# Single swaps in a minibinder against an NTF2 family protein

The target is a nuclear transport factor 2 family protein from the Rhizobium/Agrobacterium group.

Target sequence: MDKLADDFITALHQLEKTSDVDGITALFSDKAVLSNPLTVHDADDGGAAKAFWTAYRAPFEEISSEFVSVAEGEGSAMLEWRSDGVIQGQAISYSGVSVLEFADDRISSFRAYFDPRELVAHVGSPQNSDDLTPSDVELASQ

Starting binder: MTEEEYYEAELEAFPFSSEEEKKQAMEIVREAFDVLNNPDMSADEKRAALNKLYKKADKISNPKVRKFLFALIFLVLVKVMVRAMQ

Every structure here, and every gain, loss or tie, is a computed estimate rather than a measurement.

## Helices 3 and 4 at the target's Leu38 loop

R47E replaces the binder's Arg47, in helix 3, which hydrogen-bonds to the backbone of the target's Pro37. When it is modeled, the complex is greatly destabilized relative to the starting design, the incumbent until a variant beats it. No reliable pose emerges. Glutamate cannot donate that bond, and its charge probably suits this acidic target poorly.

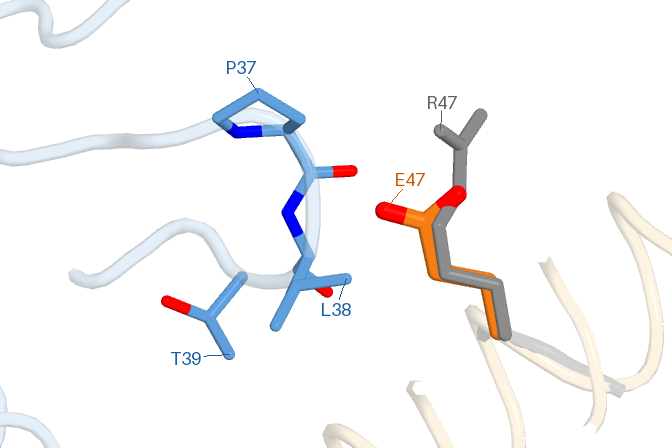
R47E laid onto the earlier pose near Pro37, Leu38 and Thr39, with the old side chain gray, the new one orange and target residues blue. Each close-up shows one of several predicted models, with close polar atoms joined by dashes; some don't hold up in repeat predictions, and the text doesn't count them.

N51H changes a helix 3 asparagine that hydrogen-bonds to the target's Leu38 backbone and rests against Thr39. With this swap, the target is predicted to find the binder a looser partner. Histidine bonds to Thr39 instead, and the binder's Arg47 lets go of Pro37. The bulkier ring probably fits less well against the loop's backbone.

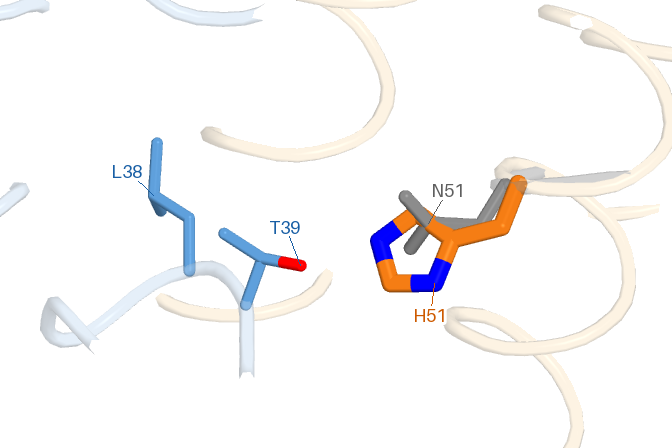
N51H beside the target's Leu38 and Thr39, with the old binder laid onto the new pose.

M81D alters a helix 4 methionine lying against the target's Leu38 and Pro116. Compared with the incumbent, it produces far looser predicted binding, and the binder cannot be placed with confidence. Burying a carboxylate between nonpolar side chains is likely costly.

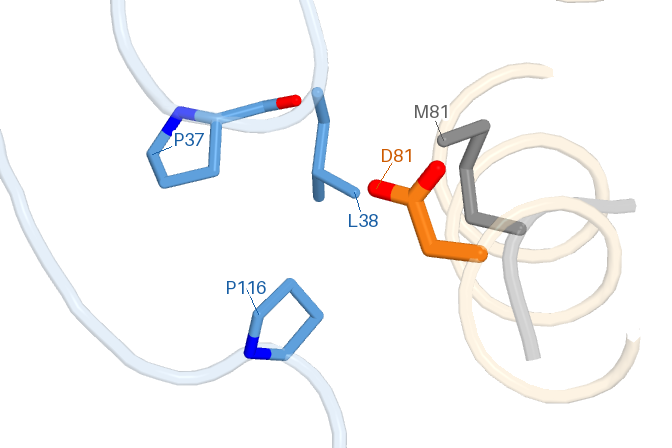
M81D with the target's Pro37, Leu38 and Pro116.

M81P swaps the same methionine, again at the target's Leu38 and Pro116. It yields a binder expected to grip much less firmly, with no dependable pose. Proline is nonpolar, but it has little reach and no backbone NH, so it probably distorts the helix as well as giving up the packing.

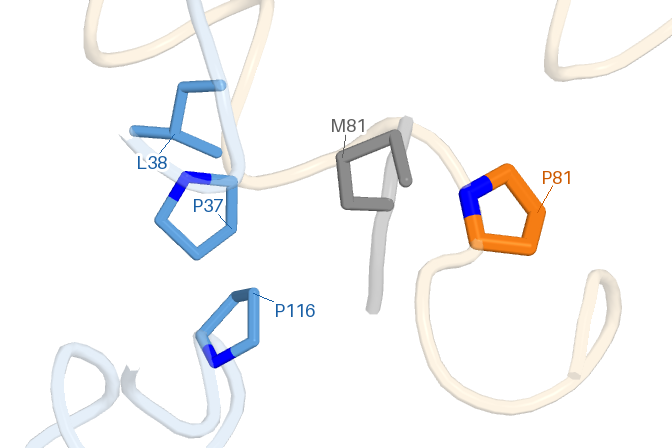
M81P laid onto the earlier pose near the target's Pro37, Leu38 and Pro116.

R47D returns to the arginine that bonds to the target's Pro37 backbone. In the model, the complex is strongly destabilized, and its arrangement is uncertain. Like glutamate, aspartate offers no donor and brings negative charge toward an acidic partner, which may explain the shared result.

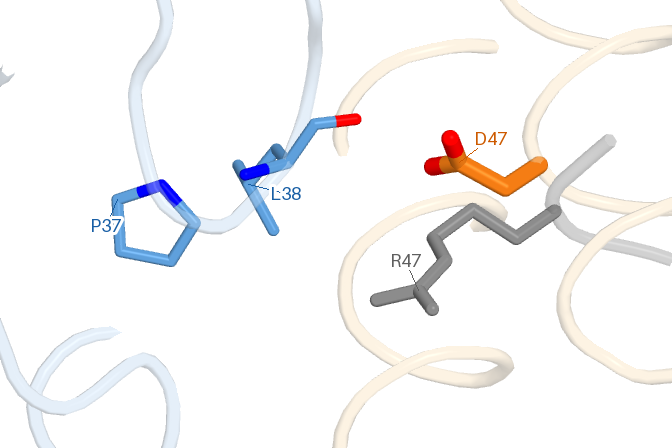
R47D with the target's Pro37 and Leu38.

M81F puts an aromatic ring where methionine meets the target's Leu38 and Pro116. The target is predicted to find this an essentially unchanged partner, and the incumbent stays. Phenylalanine keeps those contacts and reaches the target's Arg117. As the pose shifts, the binder's Val78 gains Val120, while its Arg47, Phe74 and Met85 lose Pro37, Ile87 and Pro116, respectively. The position seems to need a sizable hydrophobic group, with some freedom of shape.

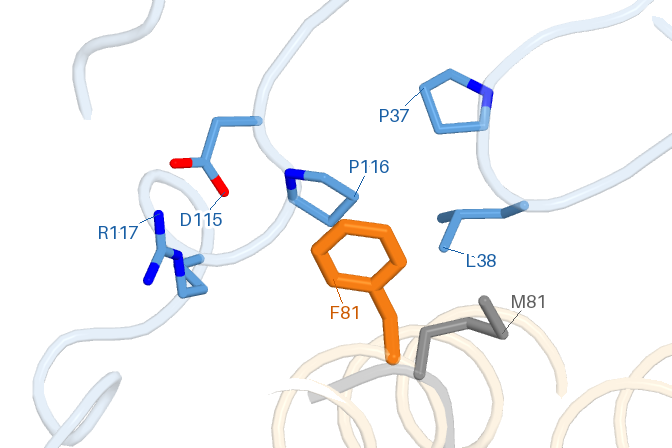
M81F among the target's Pro37, Leu38, Asp115, Pro116 and Arg117.

R47G removes the side chain that bonds to the target's Pro37. It produces much looser computed binding than the incumbent, without a trustworthy pose. Glycine is uncharged, so added negative charge cannot explain every loss at this position. Arginine's reach and positive charge probably matter, and glycine may also loosen the helix.

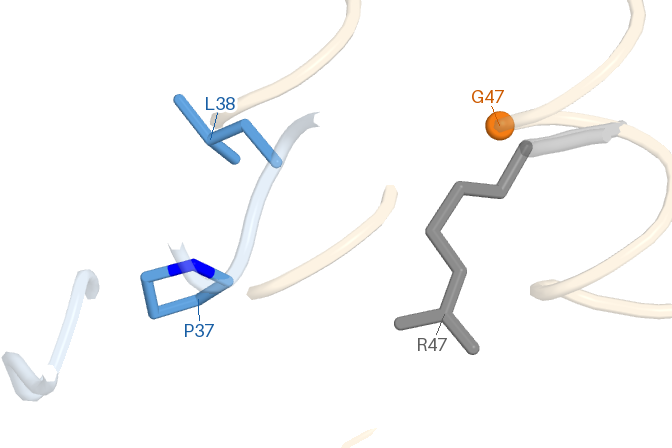
R47G with the target's Pro37 and Leu38.

## Helix 2, the Phe14 loop and the middle of helix 4

V35A shortens a helix 2 valine that has no lasting contact with the target. The resulting binder is predicted to grip more firmly and becomes the incumbent. Alanine makes no steady contact either. Elsewhere, the binder's Lys55 gains a salt bridge to the target's Asp45, while Arg47 loses its bond to Pro37, so that bond alone cannot account for the arginine's value. The benefit looks indirect, perhaps from a change in how the binder's helices sit together.

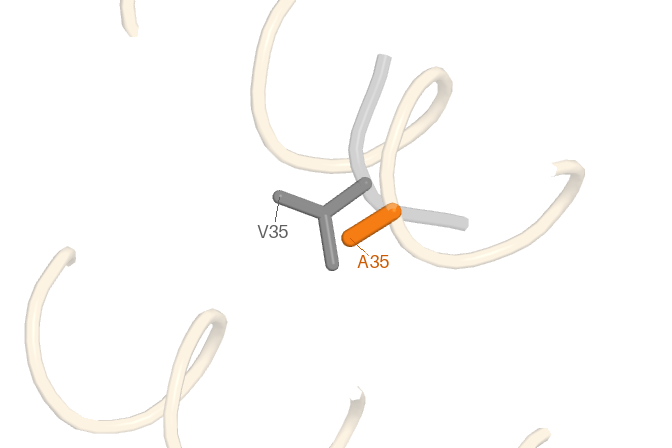
V35A, with no target residue close enough to be drawn.

F70Y adds a hydroxyl to a helix 4 ring that lies on the target's Thr54, Ala55 and Ala58. When it is modeled on the new incumbent, the complex is destabilized. Tyrosine keeps only Ala58, the pose moves, and the binder's Lys55 loses its salt bridge. The hydroxyl may be hard to accommodate on this flat, largely nonpolar helix face.

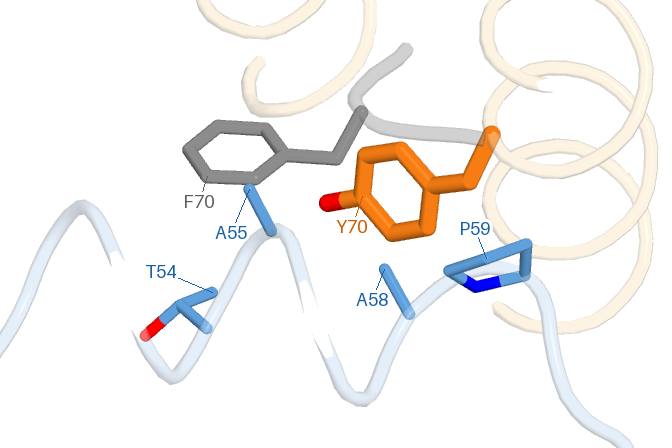
F70Y against the target's Thr54, Ala55, Ala58 and Pro59.

F14L changes a loop phenylalanine with no persistent target contact. If it is built in, the target is expected to find the binder a looser partner. Leucine also stays clear of the target, yet the pose shifts. The contacts do not explain the loss, though the ring may support the binder's own fold.

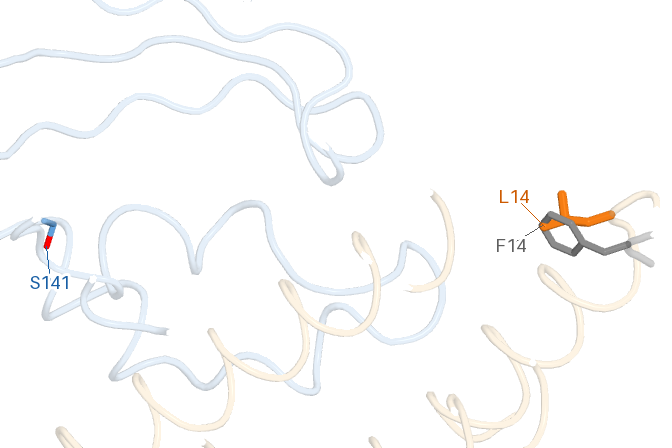
F14L with the target's Ser141.

A71L enlarges a helix 4 alanine that touches the target's Pro59. It produces tighter predicted binding and joins V35A in the incumbent. Leucine keeps Pro59 and extends to Gln88, probably filling space that alanine leaves open. The binder's Arg47 regains its bond to Pro37 and Arg83 forms a salt bridge with the target's Asp130, although Asn51 gives up a hydrogen bond to Thr39.

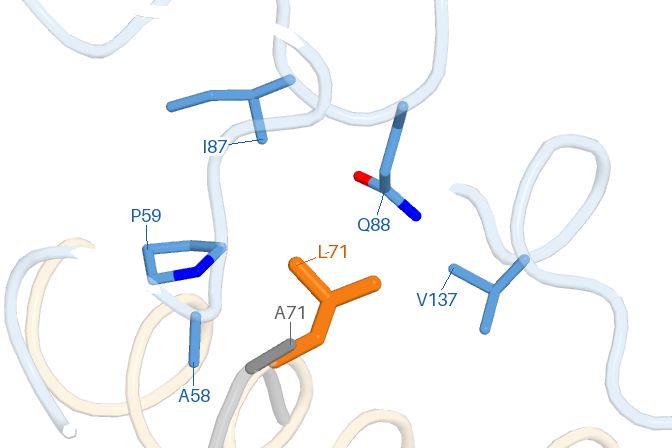
A71L among the target's Ala58, Pro59, Ile87, Gln88 and Val137.

## Helix 3 and the ends of the binder

N51D turns the amide that bonds to the target's Leu38 backbone and leans on Thr39 into an acid. It yields a binder predicted to grip far less firmly than the incumbent. Aspartate only grazes the target's Thr39, Val40 and His41, and the binder's Arg83 loses its salt bridge. The shape is nearly the same but the donor is gone. Together with histidine, this suggests that the site wants a compact, neutral hydrogen-bond donor.

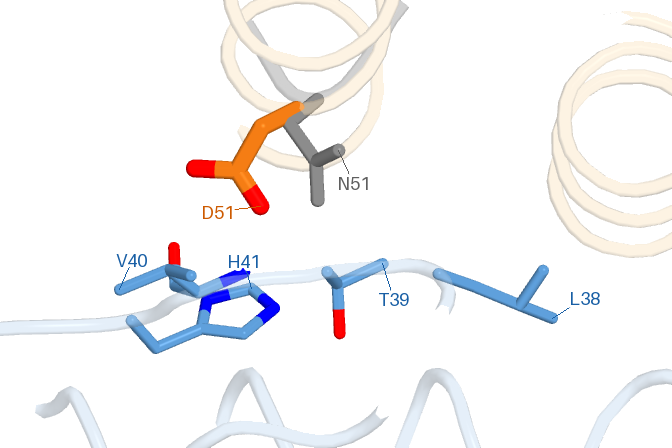
N51D beside the target's Leu38, Thr39, Val40 and His41.

E3A trims a helix 1 glutamate resting on Asp131 and Leu132 in the target's tail. In the model, the stability of the complex is about the same, so the swap is not kept. Ala3 sits against the target's Asp130 and bonds to it through its own backbone. The binder's Tyr6 gains Thr133, and its Tyr7 and Phe33 engage Leu132, but Lys79 and Arg83 lose their polar links to Asp130. The tail appears to trade one set of contacts for another.

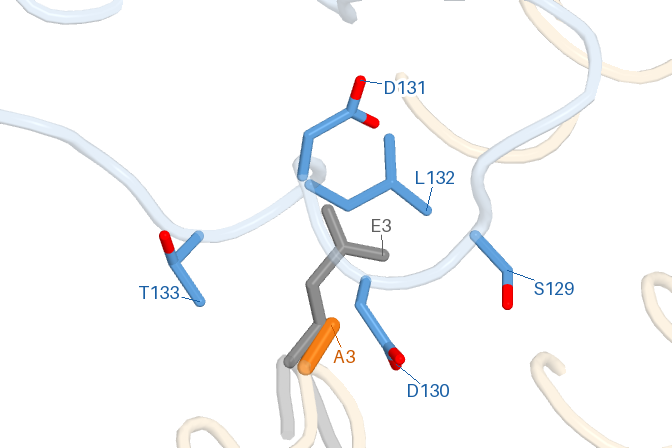
E3A along the target's tail from Ser129 to Thr133.

M85L replaces a methionine near the end of helix 4 that lies against the target's Pro116 and Arg117. The target is predicted to find this an equivalent partner, and the incumbent stands. Leucine keeps the same contacts, so either hydrophobic side chain seems adequate. The binder's Arg83 loses its bridge to Asp130 at no evident cost.

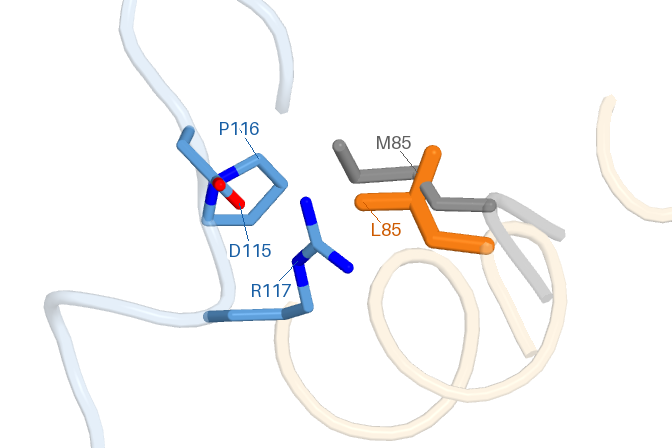
M85L with the target's Asp115, Pro116 and Arg117.

## Along helix 4

L77M swaps a leucine that presses on the target's Leu38. Against the incumbent, it produces looser computed binding. Methionine still touches Leu38, and the binder's Val78 gains Val120. However, Arg47 loses both Pro37 and Leu38, and Asn51 loses its bond to the Leu38 backbone. Leucine's branched shape may hold the target's loop where helix 3 can reach it.

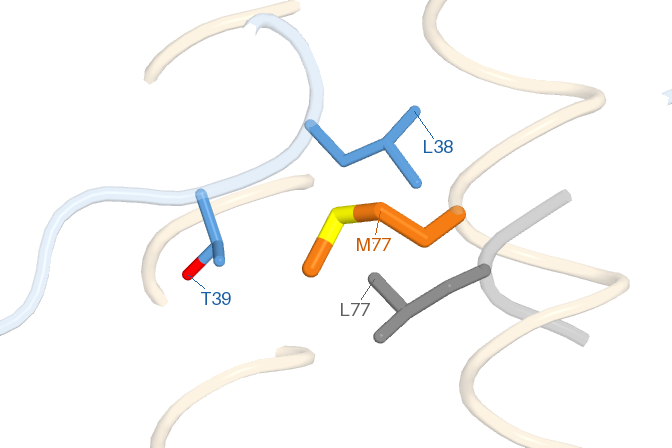
L77M beside the target's Leu38 and Thr39.

K64E reverses the charge of a lysine that has no stable target contact. The variant is expected to grip about as firmly as the incumbent, which stays. Glutamate likewise finds no regular partner, suggesting that the sign of the charge matters little here.

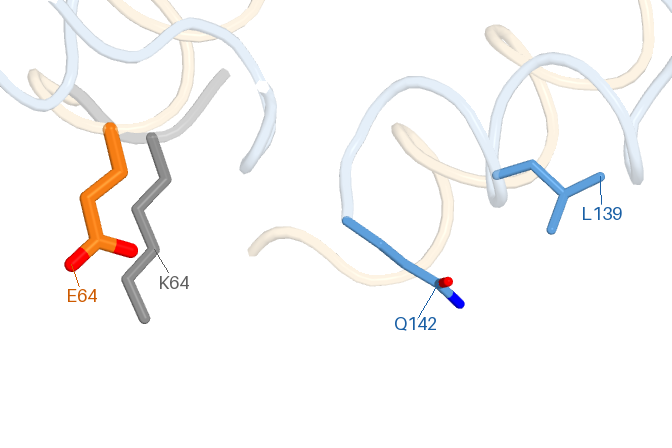
K64E with the target's Leu139 and Gln142.

F68Y adds a hydroxyl to a phenylalanine that does not steadily touch the target. When it is modeled, the complex is essentially unaffected, and the swap is left behind. Tyrosine makes no lasting contact either. Unlike position 70, this site probably leaves room for the hydroxyl.

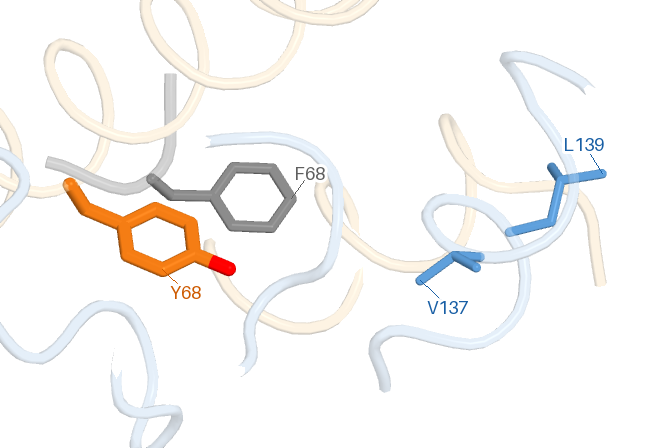
F68Y with the target's Val137 and Leu139.

K64Y puts a ring in place of Lys64, still without a steady partner on the target. With it, the target is predicted to find the binder a much looser partner. The pose shifts, although tyrosine forms no consistent contact. Since glutamate is tolerated, losing the positive charge is an unlikely cause, and the contacts leave the result unexplained.

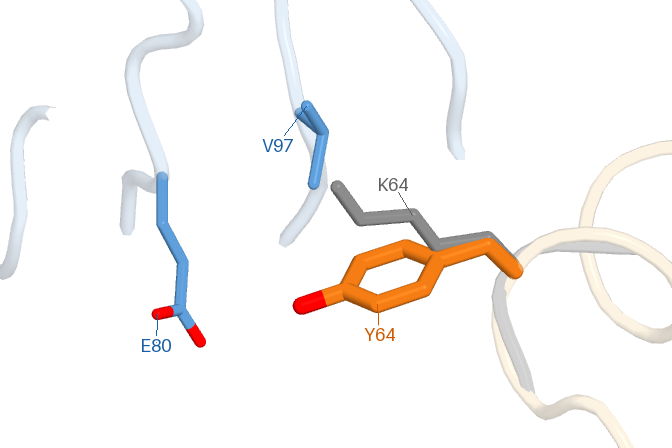
K64Y with the target's Glu80 and Val97, the old binder laid onto the new pose.

F70L replaces the ring lying on the target's Thr54, Ala55 and Ala58 with a branched side chain. It produces looser predicted binding than the incumbent. Leucine retains only Ala58. The binder's Asn51 gains a bond to the target's Val40 backbone, but Lys79 and Arg83 lose their links to Asp130. Tyrosine and leucine give up the same helix contacts, which suggests that an unsubstituted ring fits this surface best.

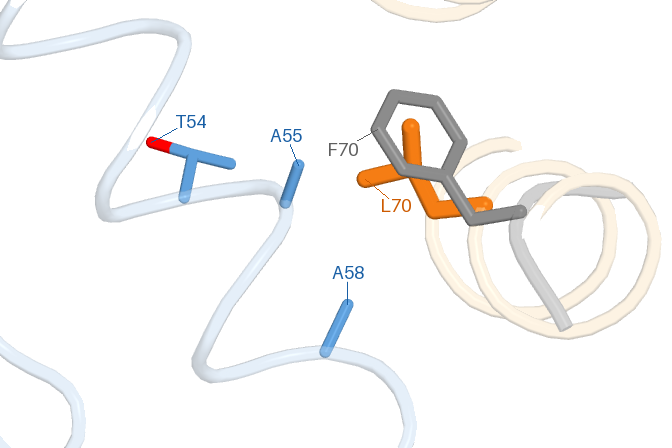
F70L against the target's Thr54, Ala55 and Ala58.

## The resulting interface

The best design carries V35A+A71L. It is predicted to bind far better than the starting design, and its interface is modeled with confidence.

Final binder: MTEEEYYEAELEAFPFSSEEEKKQAMEIVREAFDALNNPDMSADEKRAALNKLYKKADKISNPKVRKFLFLLIFLVLVKVMVRAMQ

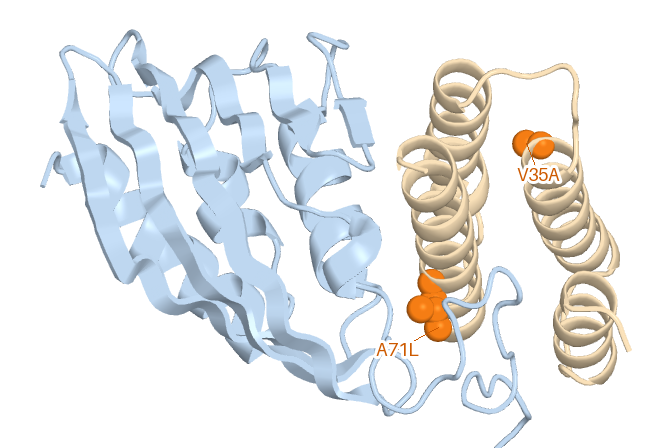
The final complex, with the target pale blue, the binder pale orange and the side chains that differ from the start as orange spheres.

The predictions favor a hydrophobic face on helix 4. The binder's Phe74, Leu77, Val78 and Met81 surround the target's Leu38, while Met81, Val82 and Met85 cover Pro116. Of the side chains tried, phenylalanine suits position 70, on the target's Thr54 to Ala58, and leucine suits both 71, at Pro59 and Gln88, and 77. Position 81 accepts methionine or phenylalanine, and 85 methionine or leucine. Phe74, Val78 and Val82 are never varied, so their roles rest on contacts alone.

On helix 3, the models favor a long, positive arginine at 47 and a neutral asparagine at 51, bonding to the target's backbone at Pro37 and Leu38. In the final model, the binder's Lys55 also pairs with the target's Asp44, and Lys79 and Arg83 engage Asp130, though these last links can be lost with little predicted effect. Away from the target, alanine is favored over valine at 35, and phenylalanine over leucine at 14.

The predictions argue against acids at binder positions 47, 51 and 81, glycine at 47, histidine at 51, proline at 81, methionine at 77, tyrosine or leucine at 70, and tyrosine at 64.